The starting design is a 74-residue minibinder that lays two helices against its target, a STAS/SEC14 domain-containing protein from Brevundimonas.

Target sequence: MSDAPLPSGISDAPTAIRRLPGPRPDLLIFEVDARIHTADMAWMGATVSQAMEAFDRIDILLLIRRFEGATPGALFEPTALKAEAASILGVRRYVVVGAPAWAEAAITLGGWLSPVESQTFDAAEEIQARAWIDRP

Starting design: MPPVSEEELEEFLKELEKALPRFVKEAEKFLKKAFRARRASRGGSKRLIRIILRRAAFAFLANKIFLWYYSANQ

Computed backbone of the complex, before any changes:
Amino acid sequence: MSDAPLPSGISDAPTAIRRLPGPRPDLLIFEVDARIHTADMAWMGATVSQAMEAFDRIDILLLIRRFEGATPGALFEPTALKAEAASILGVRRYVVVGAPAWAEAAITLGGWLSPVESQTFDAAEEIQARAWIDRP
Amino acid sequence: MPPVSEEELEEFLKELEKALPRFVKEAEKFLKKAFRARRASRGGSKRLIRIILRRAAFAFLANKIFLWYYSANQ
């Protein structure tokens, strides 16, 4: 089955990560549904960086449908690494839905060590997660 | 789950060793720019930046090790 043409070339489209429509332009919603490769992280890093250039602070909602890890190249992808560095002050709220239980500790520690307001939710709690990140 | 090979661990640690100083350098650049833009005038801003960088570096290391461990065991 062929997909509809993309606004940019297909070579720019990630396979494991897609951006979902959100209620406001400074809330970025990403869906993860496969093993994350270098190109996925480069695309997501560029997307987050562009948003942080357009807004003083952004919110990020990460919806993990299937956690199959990341390749070594994705872990250290330079565009994403730069976005991670900028996110220390450029991200206001960071929410992860469907994180494996063992990853929840790392996300909580990251929130403790960073000014970013972070929260995890179970896969069944997506509605609550969307309400939490969109609260005044 | 298959065990992680010594070669895979060594490759990860080599890449982590390269990535950490790059992350710290980028983070320092953004923090200095942000504090200058907010006109943070207190002499303690260099100290606060170092505290934030140290914490961010620890969080970076923990998150990468965690992600690698669970990615390798999928």

Every complex here is modeled, and every binding outcome is a prediction from those models, not a measurement.

On the binder's first helix, Phe12, Glu15, Leu16 and Ala19 gather around target Phe76, while Arg22, Phe23, Ala27, Phe30 and Leu31 follow the target from Leu81 to Leu89. On the second, Lys64 forms a salt bridge with target Glu84 and a hydrogen bond to the backbone of target Leu75. This helix also covers target Trp102, Leu113 and the loop around Gly69.

Round 1 puts phenylalanine in place of Glu15, methionine in place of Arg55 and arginine in place of Phe60. The predicted affinity trails that of the starting design by a wide margin. The original residues meet target Phe76, Leu113 and, faintly, Leu81 and Glu84, but the variant cannot be placed reliably, so its contacts offer no explanation. The starting design remains the working design.

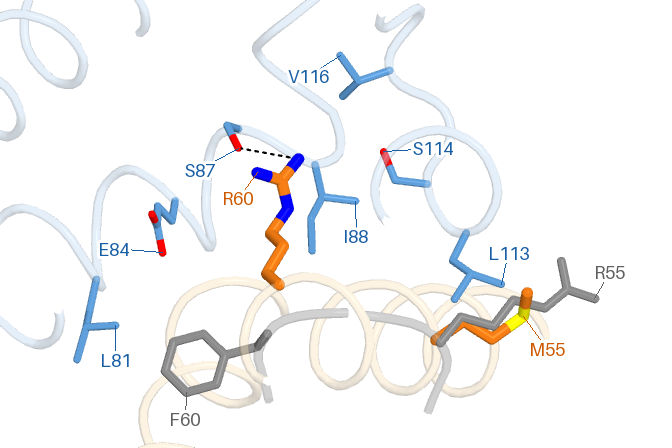
Arginine in place of Phe60 and methionine in place of Arg55 near target Leu81, Glu84 and Leu113, with old side chains gray, new ones orange and target residues blue. The close-ups each come from a single predicted structure, whose polar contacts are dashed; the text goes by what most predictions agree on, which may be fewer bonds.

In round 2, aspartate in place of Glu15, with lysine in place of both Arg55 and Ala59, boosts predicted binding. Binder Asp15 still rests against target Phe76, Lys55 only grazes target Leu113, and Lys59 gives up alanine's contact with that leucine. These thinner contacts do not explain the gain. All three substitutions enter the working design.

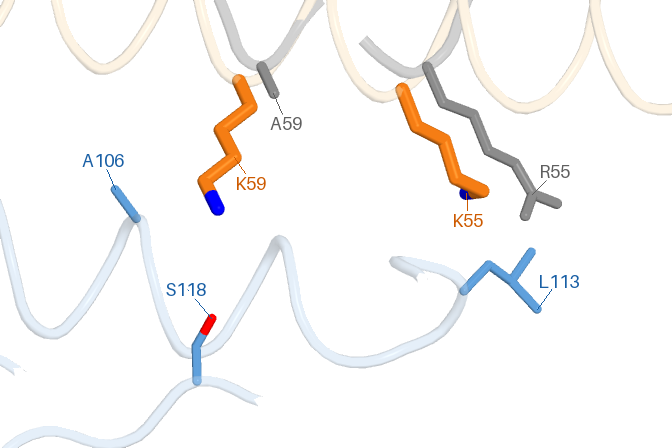
Lysine in place of Ala59 and Arg55, with target Ala106, Leu113 and Ser118.

For round 3, introduce glycine in place of Ala19, lysine in place of Arg42 and arginine in place of Lys64, and what you get is an improvement in modeled binding. Binder Arg64 keeps the salt bridge to target Glu84, the backbone hydrogen bond to Leu75 and the contact with Phe76, and now also lies against Leu75. Its broad guanidinium group may suit this mixed polar and greasy site. Binder Gly19 only brushes target Phe76 and Leu81, while binder Phe60 gains contact with Phe76; Lys42 stays off the interface. No substitution is isolated, and all three carry forward.

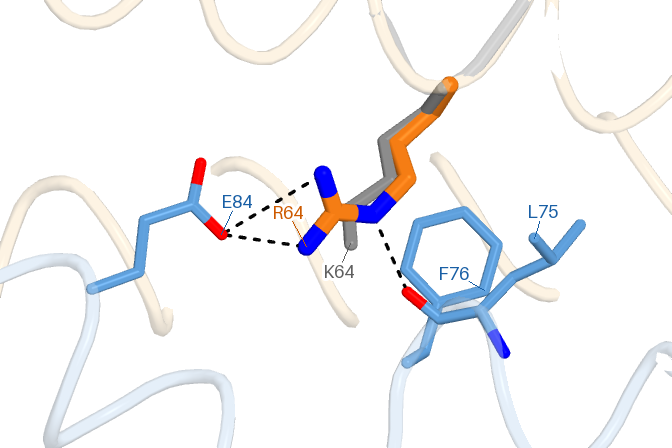
Arginine in place of Lys64, with target Leu75, Phe76 and Glu84.

Round 4, with leucine in place of Glu26, phenylalanine in place of Arg64 and histidine in place of Tyr70, is predicted to be highly detrimental to binding. In the working design, Glu26 touches target Lys82, and Tyr70 lies against target Phe67, Gly69 and Trp102, hydrogen-bonding to the Phe67 backbone. The variant yields no trustworthy complex. Phenylalanine cannot supply the salt bridge or hydrogen bond of binder Arg64, a plausible but unproven cause. The set is dropped.

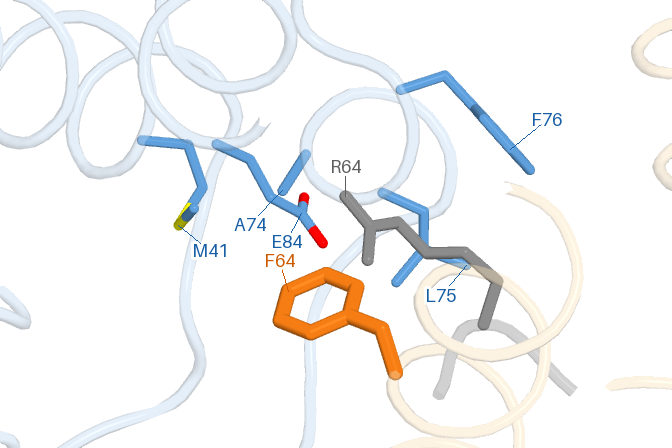
Phenylalanine in place of Arg64, overlaid on the earlier design's pose, with target Leu75, Phe76 and Glu84.

The round 5 variant, with threonine in place of Arg22, tryptophan in place of Glu26 and glycine in place of Ala34, behaves in the model as an improved binder. Binder Trp26 retains the contact with target Lys82, and its ring may give the lysine a broader surface to lie on. Other contacts thin out: Thr22 leaves target Pro78 and only skims Leu81, and binder Phe12 and Phe23 lose target Leu75 and Leu81, respectively. Binder Gly34, like alanine, scarcely reaches target Leu89. The credit belongs to the set, which joins the working design.

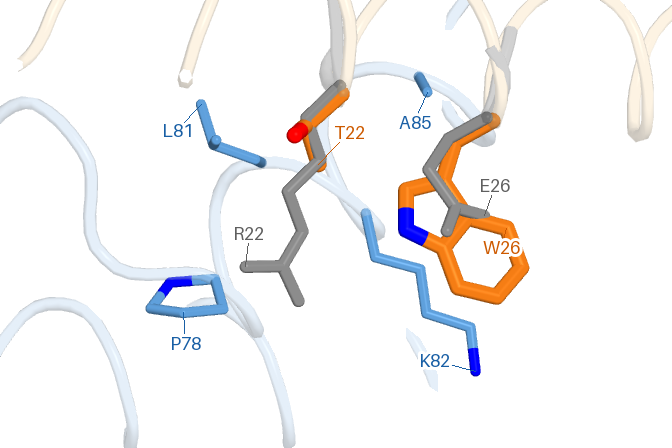
Tryptophan in place of Glu26 and threonine in place of Arg22, with target Pro78, Leu81 and Lys82.

For round 6, consider leucine in place of Pro2, proline in place of Glu6 and isoleucine in place of Leu67, which together tend to leave predicted binding alone. Binder positions 2 and 6 have no lasting contact before or after. Ile67 keeps target Leu75 but loses Phe67 and Trp102, and some packing lapses elsewhere, apparently at little cost. The working design stands.

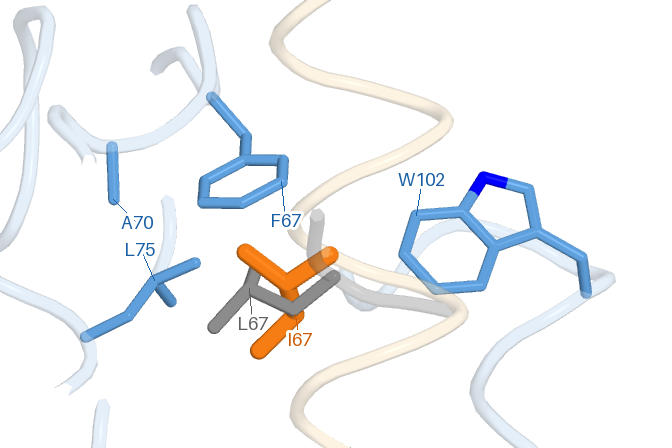
Isoleucine in place of binder Leu67, with target Phe67, Leu75 and Trp102.

Round 7 tries glutamate in place of Asn63, methionine in place of Phe66 and isoleucine in place of Leu67. The computed affinity roughly equals that of the working design. Binder Glu63 brings a negative charge near target Glu84, where asparagine has no stable contact. Met66 holds target Trp102 and adds Ala106, while Ile67 keeps target Leu75 and Trp102 but loses Phe67. Any repulsion seems mild or offset. Nothing is kept.

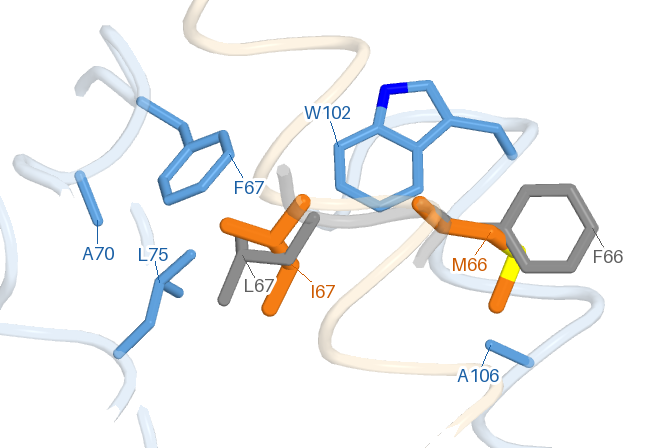
Isoleucine in place of Leu67 and methionine in place of Phe66, with target Leu75, Trp102 and Ala106.

In round 8, isoleucine in place of Phe58, methionine in place of Phe66 and phenylalanine in place of Trp68 do not appreciably alter predicted binding. Binder position 58 loses target Leu113, and Met66 maintains the contact with target Trp102. The smaller Phe68 only grazes target Leu75, but binder Phe12 regains that leucine, perhaps compensating. The working design is unchanged.

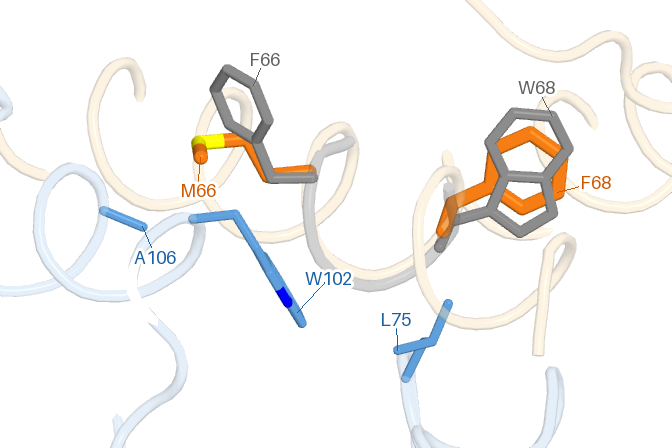
Methionine in place of Phe66 and phenylalanine in place of Trp68, with target Leu75 and Trp102.

Introduce methionine in place of Lys29, isoleucine in place of Ala62 and phenylalanine in place of Trp68, and round 9 gives no real shift in modeled binding. Binder position 29 remains off the interface, and Ile62 picks up a faint touch of target Leu109. Again binder Phe12 meets target Leu75 as Phe68 recedes, suggesting that either helix can cover it. None of these carries forward.

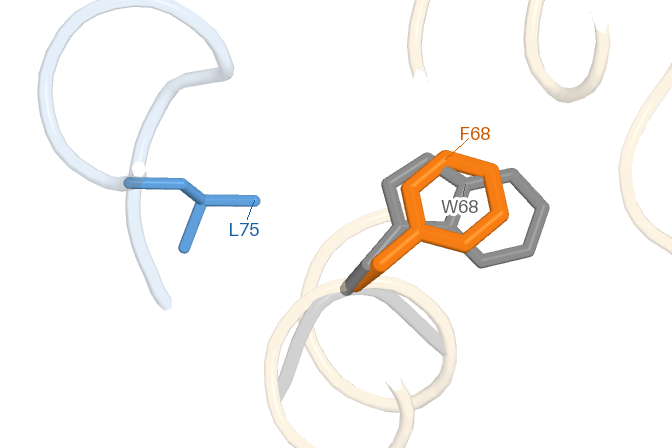
Phenylalanine in place of Trp68, with target Leu75.

Round 10, with glutamate in place of both Asp15 and Thr22 and threonine in place of Phe66, is expected to be strongly detrimental to binding. Binder Glu15 still meets target Phe76, Glu22 loses the light touch on target Leu81, and Thr66 keeps target Trp102 and adds Ala106. Nearby, binder Leu67 loses target Trp102, Trp68 loses target Leu75, and Tyr70 loses its backbone hydrogen bond. This loosening may contribute, though similar losses are tolerated in other variants. The set is discarded.

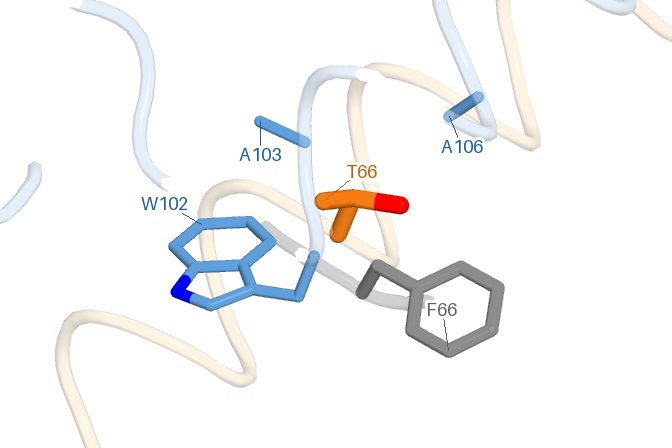
Threonine in place of Phe66, with target Trp102, Ala103 and Ala106.

The round 11 variant, with leucine in place of Phe30, arginine in place of Lys55 and tyrosine in place of Phe60, behaves in the model as a badly compromised binder. Binder Leu30 keeps target Ala85 and Ala86 but no longer reaches Lys82, and Arg55 stays on target Leu113. Tyr60 only skims target Phe76, Leu81 and Glu84, where phenylalanine sits closely. The smaller side chain at 30 or the added hydroxyl at 60 could be responsible. The working design stands.

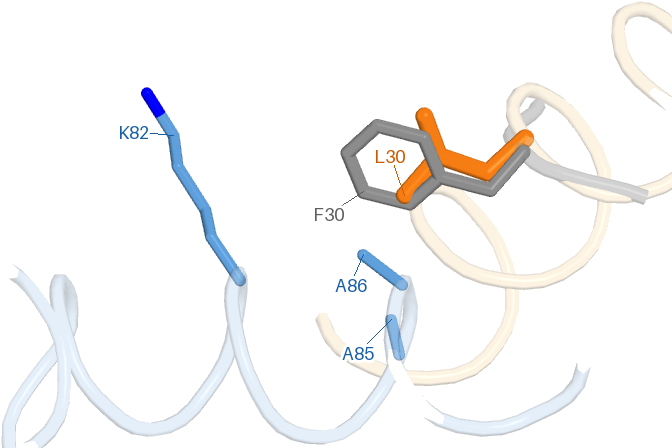
Leucine in place of Phe30, with target Lys82, Ala85 and Ala86.

For round 12, consider histidine in place of Phe58, valine in place of Phe66 and leucine in place of Tyr70, which leave predicted binding about where it is. Binder His58 lets go of target Leu113, while Val66 stays on target Trp102. Leu70 still touches target Phe67 but loses the hydrogen bond and the contacts with Gly69 and Trp102. These aromatic rings appear dispensable, but the substitutions are not adopted.

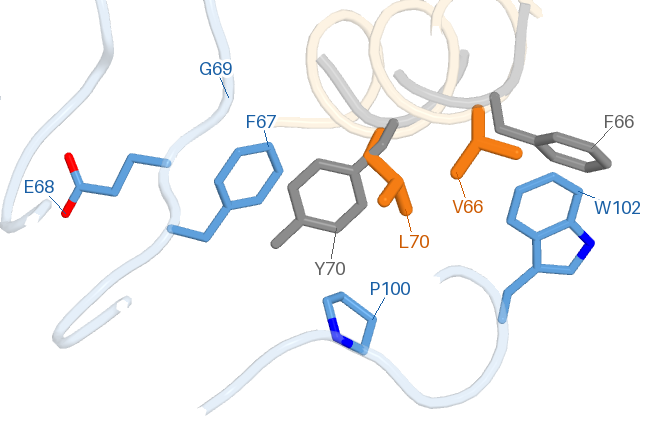
Leucine in place of Tyr70 and valine in place of Phe66, with target Phe67, Gly69 and Trp102.

Round 13 puts glutamate in place of Gly34, tyrosine in place of Phe60 and asparagine in place of Ser71. The predicted affinity falls far short of the working design's. Binder Glu34 presses closer to target Leu89, which binder Phe35 loses. Asn71 retains the backbone hydrogen bond to target Ala70 but not serine's close fit against Gly69 and Ala70. Tyr60 keeps target Leu81 and loses Phe76 and Glu84. Its recurrence suggests that the hydroxyl fits poorly, though it is not tested alone. Nothing is kept.

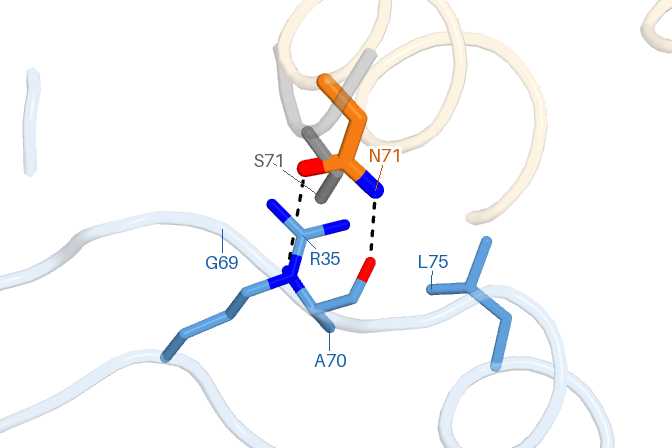
Asparagine in place of Ser71, with target Gly69 and Ala70.

In round 14, methionine in place of Phe12, isoleucine in place of Leu16 and tryptophan in place of Phe35 sharply reduce computed binding. Binder positions 12 and 16 still meet target Phe76, but Trp35 loses target Leu89, and the second helix sheds some packing against target Gly69, Leu75 and Glu84. All three replacements are hydrophobic, so shape probably matters at one or more of these sites. The set is dropped.

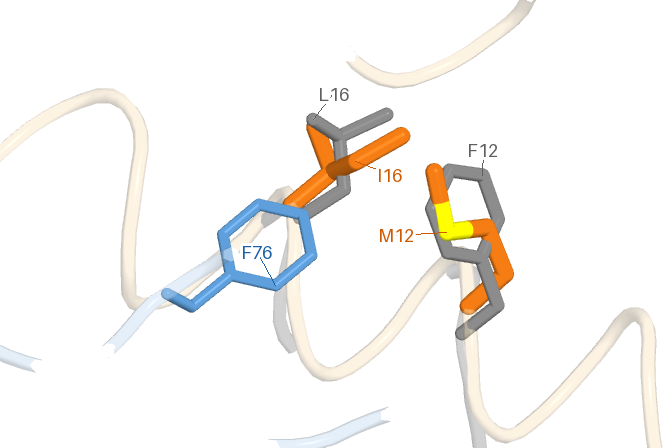
Methionine in place of Phe12 and isoleucine in place of Leu16, with target Phe76.

For round 15, introduce arginine in place of Ser41, serine in place of Phe66 and phenylalanine in place of Trp68, and you get essentially no shift in predicted binding. Binder position 41, in a loop, stays clear of the target, and Phe12 again meets target Leu75 as Phe68 withdraws. Even Ser66 keeps contact with target Trp102, so losing the ring at 66 is unlikely by itself to explain round 10. The working design is unchanged.

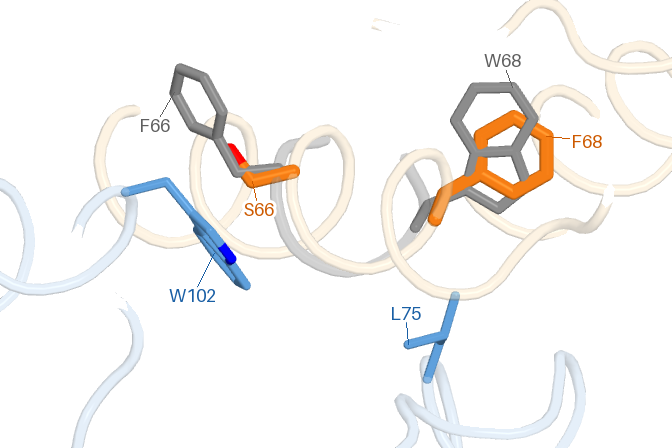
Serine in place of Phe66 and phenylalanine in place of Trp68, with target Leu75 and Trp102.

Round 16, with arginine in place of Asp15, tyrosine in place of Phe35 and threonine in place of Lys55, is predicted to be about neutral for binding. The new binder residues preserve the contacts with target Phe76, Leu89 and Leu113, respectively. Arg15 also reaches target Pro72, and binder Lys59 gains a hydrogen bond to the backbone of target Gly110, with no evident benefit. The sign of the charge at 15 seems unimportant. The set is not adopted.

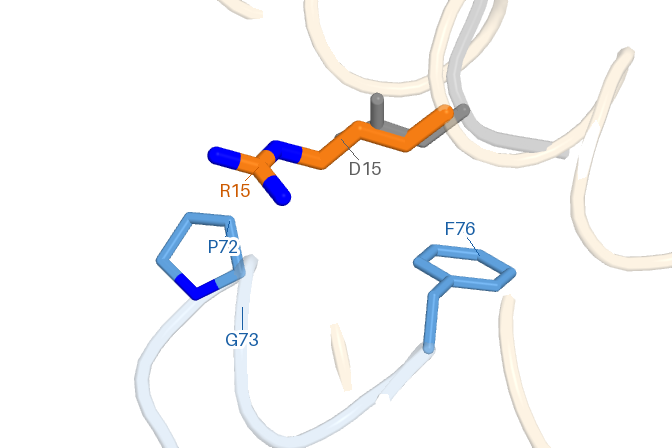
Arginine in place of Asp15, with target Pro72, Gly73 and Phe76.

The best design overall combines the substitutions of rounds 2, 3 and 5. It is predicted to bind far better than the start, and its interface is modeled with confidence.

Final design: MPPVSEEELEEFLKDLEKGLPTFVKWAEKFLKKGFRARRASKGGSKRLIRIILRKAAFKFLANRIFLWYYSANQ

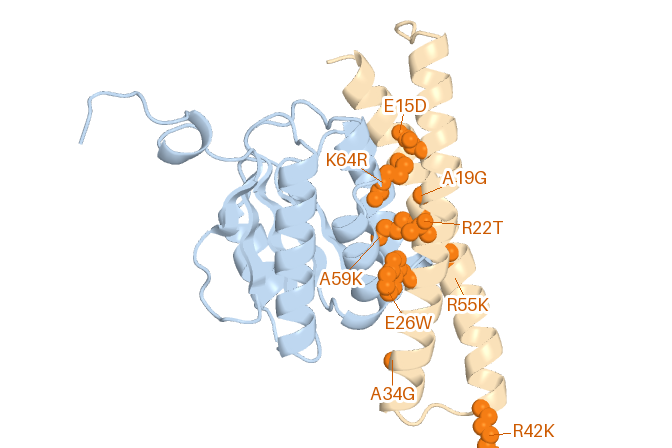
The whole final complex, with the target pale blue, the binder pale orange and side chains that differ from the start as orange spheres.

The predictions favor a binder that covers target Leu75, Phe76 and the stretch from Leu81 to Leu89 with well-fitted hydrophobic side chains. On the binder, that means Phe12 and Leu16 against target Phe76, Trp26 and Phe30 against target Lys82, phenylalanine or tyrosine at 35 against target Leu89, and Phe60 among target Phe76, Leu81 and Glu84. They also favor a positive side chain at binder position 64, arginine in the best design, to engage target Glu84 and the Leu75 backbone, and a small serine at 71 against the target loop. Binder positions 58, 66, 67, 68 and 70 each accept alternatives in some combinations.

The models disfavor sets that put tyrosine or arginine at binder position 60, remove the charge at 64, shrink Phe30, bring glutamate to 22 or 34, or reshape 12, 16 and 35 together. Because every round changes several residues at once, each of these preferences remains an inference.